# A helical minibinder against an actinomycete VOC family protein

The target was a VOC family protein from Actinomycetes, possibly a single domain of it. Its site combined hydrophobic and acidic side chains on β-strands with neighbouring loops rich in acidic residues.

Target sequence: MASLVRLVTIDCADAYRLAGFWAGVLDASLADGDKPGDPEVLLKTTGVTLLFITVPEPKTTKNRVHLDLQPQDRTRDEEVERLLASGATLVADHRRPDGTGWATLADLEGNEFCVERSAAERAASKVTGKGVAGHGPRETGSDP

Starting binder, 64 residues: MTLVERYRADFAEIRRTSGTPAEALRRHYGRYMMQTAGMSEAEQRRAKEAYKEAHRQVLVELRQ

Here is the predicted structure of the unmutated complex.
Amino acid sequence: MASLVRLVTIDCADAYRLAGFWAGVLDASLADGDKPGDPEVLLKTTGVTLLFITVPEPKTTKNRVHLDLQPQDRTRDEEVERLLASGATLVADHRRPDGTGWATLADLEGNEFCVERSAAERAASKVTGKGVAGHGPRETGSDP
Amino acid sequence: MTLVERYRADFAEIRRTSGTPAEALRRHYGRYMMQTAGMSEAEQRRAKEAYKEAHRQVLVELRQ
């Protein structure tokens, strides 16, 4: 017998603000009843449901679990710039001159996540044979 | 007792068996969701507002 992933829960300092950031990342909408100052927000997205819950404990170390994003409508580099303009910060740049690799960003509360090549970029590399299909450590230079 | 007071009492009970405030808040959310799953939409809206208020009050107290 197996389990389903029902929610991914994100402890945070400001649930409404952080959920708003991730709504923009994942092309999702906050519910009509969600308001600034709300201590918990449920964000339903195409691929996953996130629960943002405000807790008193601060983040003190890097995340050991993080999301890996594949942009659908723009290039990896365009998505990185879009997210930086939305308030993300660049944590590590693992992009290579040949176009492979990923960038690690942090959300508004310092939770690390990765931005990989877009679906279109990955498809183009597969046709030309230039892409590396493996998923290695984030410090390698290959993207998943 | 008001609905806010009920949710705060629930939190106090949960807190006594939780290792951290964050654990207690997550368990509290789970109980609230389970308790309200069968309510009408109007009842669920009232419960949600009361739950959010209780959660805000608990956060204020936990920061002291």

All structures and binding effects here were computed, and would need confirming by experiment. Each step altered the binder and was compared with the baseline, the best design up to that point.

## The helices facing the site

Step 1 introduced His28→Arg, Met34→Arg and Tyr51→His, and with these in place the binder was predicted to bind better. On helix 3, Tyr51 had simply rested against target Glu40, whereas histidine added a hydrogen bond to it. On helix 2, Arg28 grazed the same glutamate, while position 34 stayed out of contact. The new bond plausibly helped, though it was not tested alone. All three changes entered the baseline.

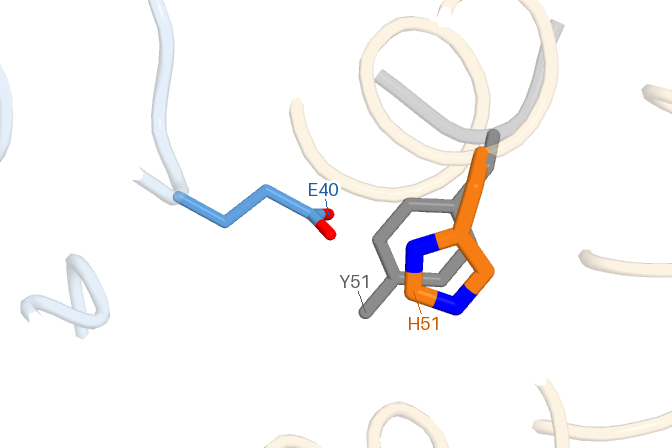
Tyr51→His beside target Glu40, with the old side chain gray, the new one orange and target residues blue. Here and below, any dashes link polar atoms that lie close in one sampled model; the text goes by what most predictions agree on, which may be fewer bonds.

Bearing Ala22→Val, Arg26→Met and Glu49→Ile, the step 2 binder was predicted to bind far less strongly. It could not be placed reliably on the target. Methionine could not replace the salt bridge from Arg26 to target Asp11, nor isoleucine that from Glu49 to target Lys35. Branched valine may also have suited the helix poorly where Ala22 met target Val55 and Glu57.

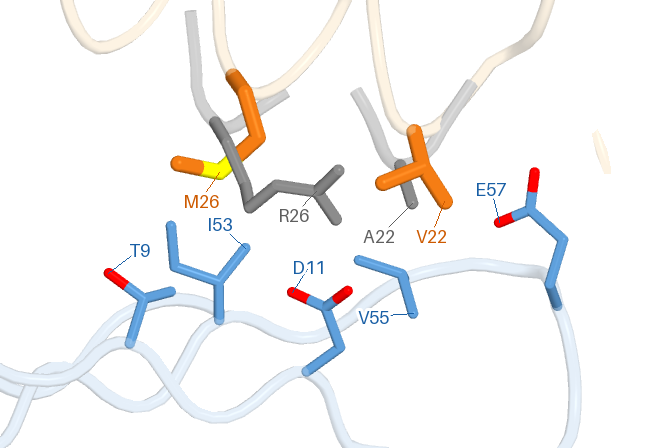
Ala22→Val and Arg26→Met near target Thr9, Asp11, Val55 and Glu57.

For Ala22→Leu, Arg26→Leu and Leu62→Ala in step 3, the prediction was looser binding. Leu22 kept the backbone hydrogen bond to target Glu57, and Ala62 still touched target Pro56. Leu26, however, lay against target Ile53, giving up target Thr9 and the Asp11 salt bridge. Hydrophobic contact seemed a poor exchange for that charge pair.

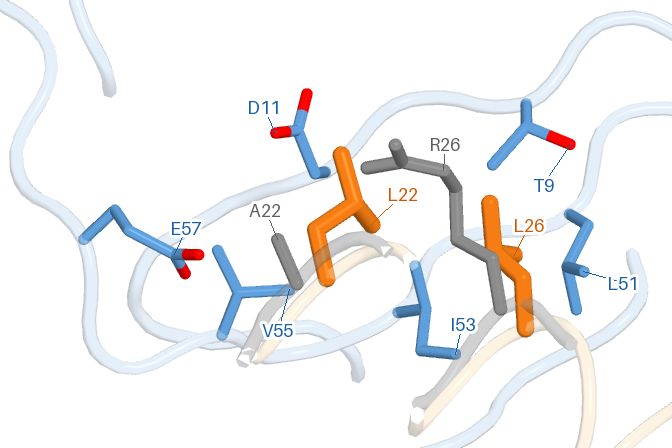
Ala22→Leu and Arg26→Leu near target Asp11, Ile53, Val55 and Glu57.

## The periphery and the strand surface

With Tyr7→Phe, Gln57→Glu and Val58→Ile in step 4, the binder was expected to bind better. None of these positions, on helices 1 and 3, held a steady target contact before or after. Binder Arg28 did now form a salt bridge with target Glu40, so the helices may have settled differently, but the contacts did not show why. This design became the baseline.

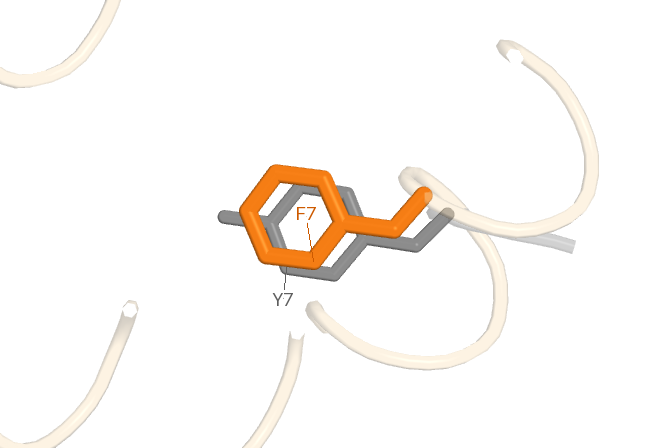
Tyr7→Phe, with no target residue near enough to be drawn.

Carrying Tyr29→Phe, Arg46→Glu and Arg63→Glu, the step 5 binder was modelled as binding less strongly. The helix 2 ring at 29 still met target Glu40 and Leu51 but traded Ile53 for Leu42, and binder Arg26 fitted less closely against target Asp11. Neither replaced arginine had a steady partner, yet reversing their charges could have added long-range repulsion from this acidic site.

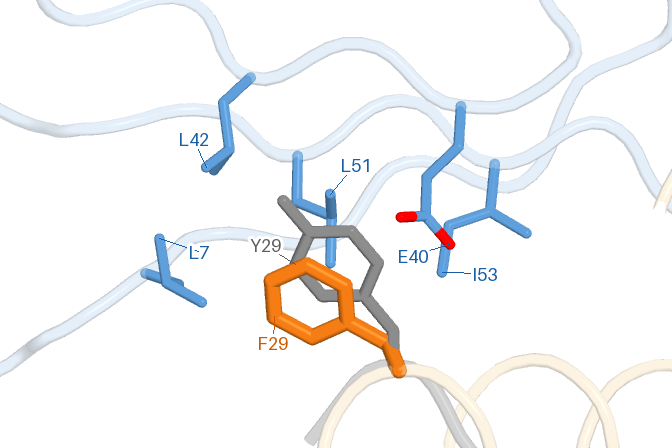
Tyr29→Phe among target Glu40, Leu42, Leu51 and Ile53.

Step 6 combined Arg26→Gln, Lys48→Pro and Leu59→Phe, and predicted binding was much looser. No dependable complex emerged. The changes removed the charges that had paired with target Asp11 and Asp34, and enlarged the side chain that had rested on target Thr54 and Val55. Proline probably also strained helix 3.

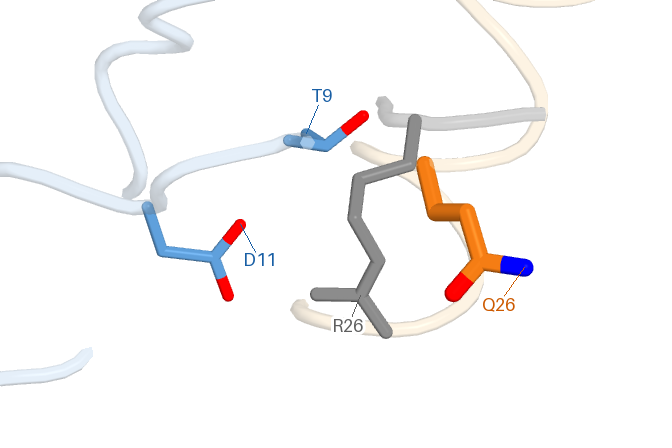
Arg26→Gln near target Thr9 and Asp11, with the variant overlaid on the earlier pose.

## Around target Glu40 and its loop

With Phe7→Tyr, Arg28→His and His51→Tyr in step 7, the binder was predicted to bind much worse. These returns to starting residues cost both the Arg28 salt bridge and the His51 hydrogen bond to target Glu40, although Tyr51 still touched it. Binder Tyr29 also slipped off target Ile53. Polar partners for the glutamate appeared to matter more than aromatic bulk.

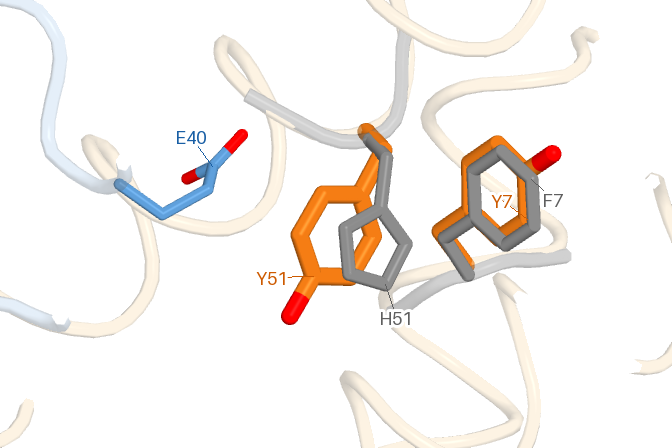
His51→Tyr and Phe7→Tyr, with target Glu40 drawn.

Bearing His51→Tyr, Lys52→Arg and His55→Phe, the step 8 binder was expected to bind far less strongly. Its position on the target was uncertain. Both histidines had hydrogen-bonded to target Glu40, and His55 also to the backbone of target Thr54, bonds that phenylalanine cannot make. Arginine preserved the charge at 52 but may have fitted differently along target Asp38, Pro39 and Glu40.

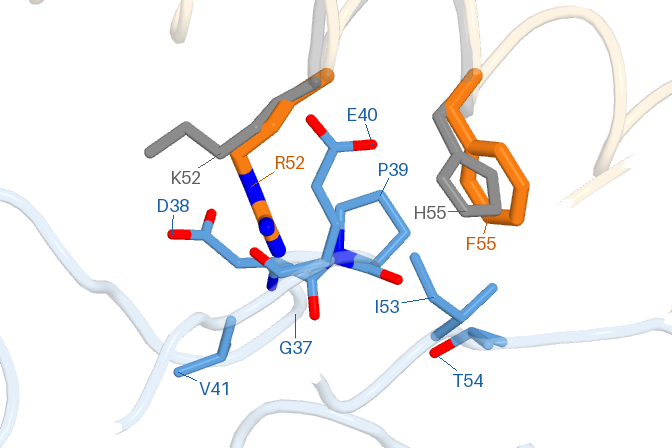
Lys52→Arg and His55→Phe near target Asp38, Pro39, Glu40 and Thr54, overlaid on the earlier pose.

As for Pro21→Leu, Tyr29→Glu and Lys48→Gln in step 9, the computed result was much looser binding. The model found no convincing placement. Glu29 would have put an acid beside target Glu40 and withdrawn the ring covering target Leu51 and Ile53. The binder also lost the proline that met target Pro56 and Glu57, and the lysine paired with target Asp34.

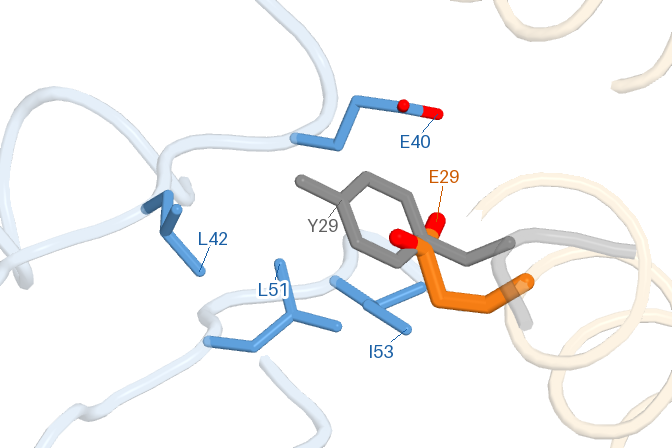
Tyr29→Glu near target Glu40, Leu42, Leu51 and Ile53.

Step 10 put Arg28→Lys, His51→Glu and Lys52→Ser in place, and the binder was predicted to bind much worse. It had no well-defined bound position. Lys28 remained positive, but Glu51 would likely have repelled target Glu40. Serine was too short and uncharged to reproduce the Lys52 links to target Asp38 and the Gly33 backbone.

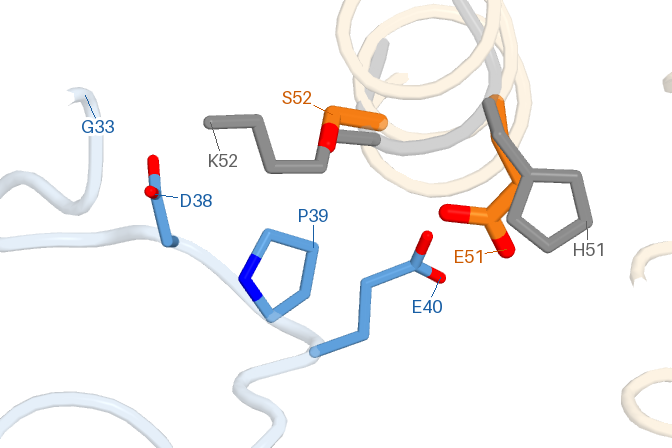
Lys52→Ser and His51→Glu near target Gly33, Asp38, Pro39 and Glu40, overlaid on the earlier pose.

## The ring of acidic residues

Carrying Arg26→Tyr, Lys48→Leu and Glu49→Asp, the step 11 binder was modelled as binding far less strongly. Tyr26 kept target Thr9 but lost Asp11, Leu48 left target Asp34, and Asp49 only brushed target Lys35. Binder Lys52 picked up target Asp34, apparently too little to compensate, especially as the bridge from binder Arg28 to target Glu40 also broke.

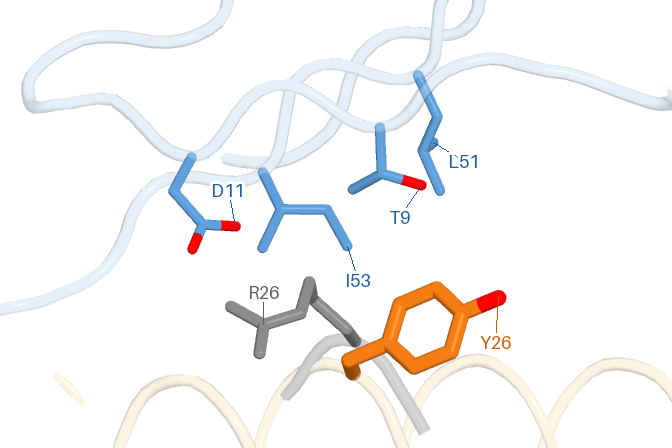
Arg26→Tyr near target Thr9, Asp11, Leu51 and Ile53.

For Arg28→His, Arg34→Met and His51→Phe in step 12, the prediction was looser binding. Phe51 lay against target Glu40 without a hydrogen bond, His28 made no lasting contact, and position 34 remained free. Binder His55 gained target Ile53 while binder Tyr29 lost it. The pattern echoed step 7, again suggesting that the glutamate needed polar partners.

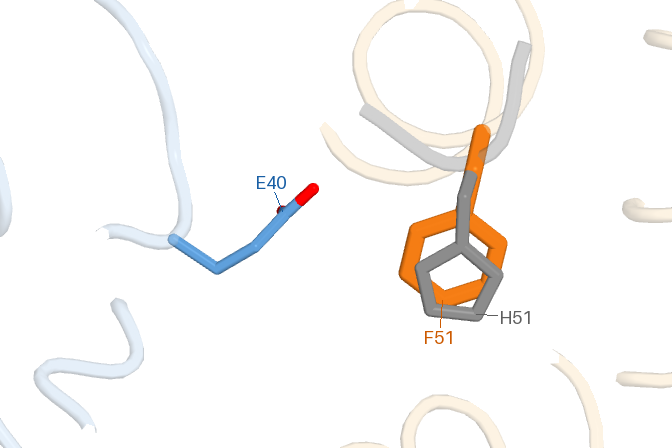
His51→Phe beside target Glu40.

With Arg26→Ser, Tyr29→Pro and Leu62→Trp in step 13, the binder was expected to bind much worse. Ser26 scarcely reached target Asp11, Pro29 abandoned the strand surface, and Trp62 lost the leucine's contact with target Pro56. Binder Lys52 took over target Asp34 from Lys48, but helix 2 had lost much of its grip and was probably distorted by the proline.

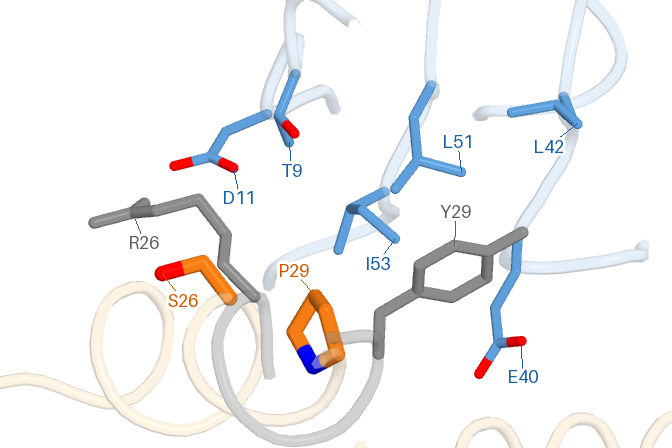
Tyr29→Pro and Arg26→Ser near target Thr9, Asp11, Glu40, Leu51 and Ile53.

Bearing Tyr29→Phe, Lys48→Arg and Glu49→Ala, the step 14 binder was predicted to bind about as strongly as the baseline. Phe29 again exchanged target Ile53 for Leu42, Arg48 kept the bridge to target Asp34, and Ala49 gave up only a faint touch on target Gly33. This suggested that the Tyr29 hydroxyl was dispensable and that step 5 had suffered from its charge reversals, although compensation here was possible. The baseline was retained.

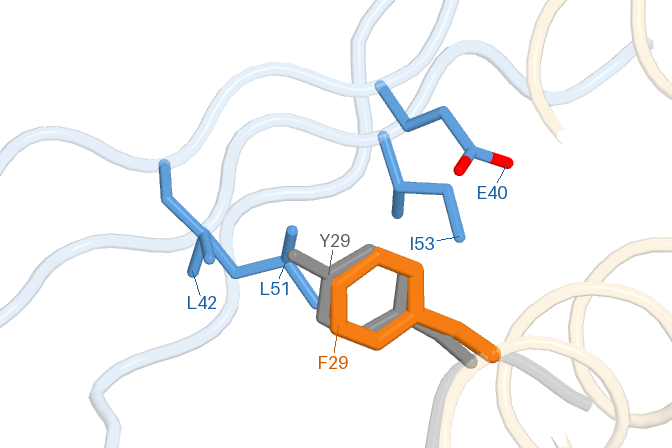
Tyr29→Phe among target Glu40, Leu42, Leu51 and Ile53.

## The inward face of helix 3

Step 15 combined Phe7→Tyr, His51→Phe and His55→Phe, and computed binding was much looser. The binder could not be docked with confidence. Position 7 had lain outside the interface, so the likelier cause was replacing both histidines with rings unable to hydrogen-bond to target Glu40 or the Thr54 backbone.

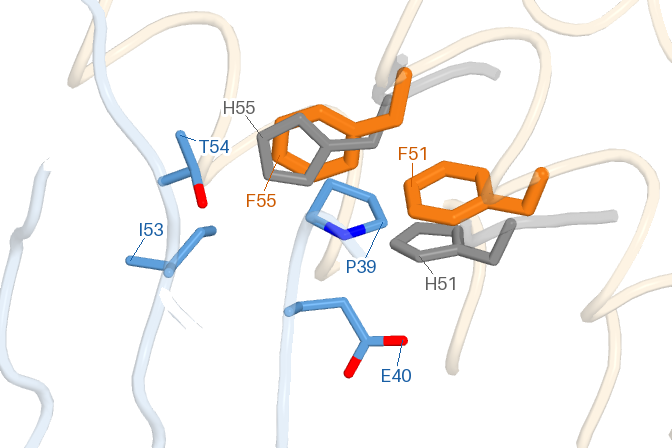
His55→Phe and His51→Phe near target Pro39, Glu40, Ile53 and Thr54.

With Leu25→Phe, His51→Gln and Lys52→Leu in step 16, the binder was predicted to bind much worse. No reliable arrangement was found. Glutamine could in principle still have bonded to target Glu40, but Leu52 had no charge to offer target Asp38. Phe25 may also have crowded the spot where leucine had met target Val55.

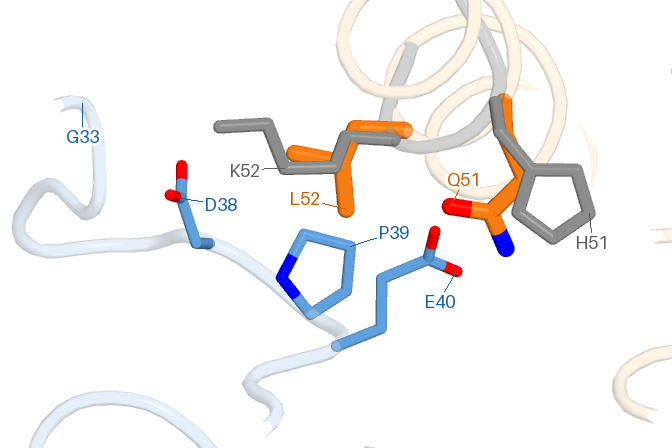
Lys52→Leu and His51→Gln near target Gly33, Asp38, Pro39 and Glu40, overlaid on the earlier pose.

Carrying Arg28→His, His51→Phe and Ile58→Ala, the step 17 binder was expected to bind far less strongly. As in step 12, the salt bridge from 28 and the hydrogen bond from 51 to target Glu40 disappeared. Position 58 touched the target in neither form, so contacts did not explain the larger drop, though Ile58 may have supported the binder's own fold.

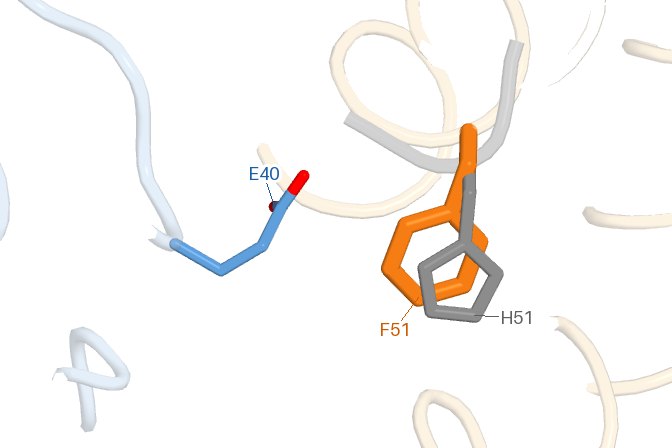
His51→Phe beside target Glu40.

## What the target asked of a binder

The best design came from step 4 and was predicted to bind far better than the start, with a confidently modelled interface. It carried Tyr7→Phe, His28→Arg, Met34→Arg, Tyr51→His, Gln57→Glu and Val58→Ile.

Its sequence: MTLVERFRADFAEIRRTSGTPAEALRRRYGRYMRQTAGMSEAEQRRAKEAHKEAHREILVELRQ

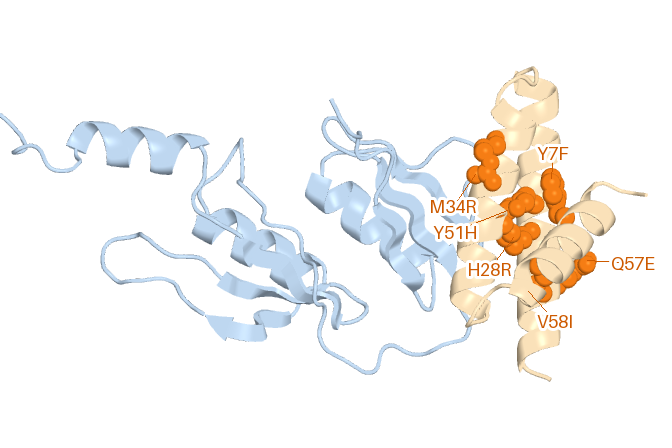
The whole final complex, with the target pale blue, the binder pale orange and side chains differing from the start as orange spheres.

Although no change was tested singly, the predictions favored meeting the target's acids with positive charges and hydrogen-bond donors. Binder Arg28, His51 and His55 converged on target Glu40, and Arg26 paired with target Asp11. Lysine or arginine at binder position 48 served target Asp34, while binder Lys52 and Arg56 held target Asp38.

They also favored an aromatic ring, tyrosine or probably phenylalanine, at binder position 29 over target Leu51. Binder Pro21, Ala22, Leu25, Leu59 and Leu62 supplied modest nonpolar side chains along the target stretch from Thr54 to Glu57. The changes to avoid, on these predictions, were neutral replacements for Arg26 or Lys52, tyrosine or phenylalanine in place of the interface histidines, acids facing target Glu40, and prolines within the binding helices.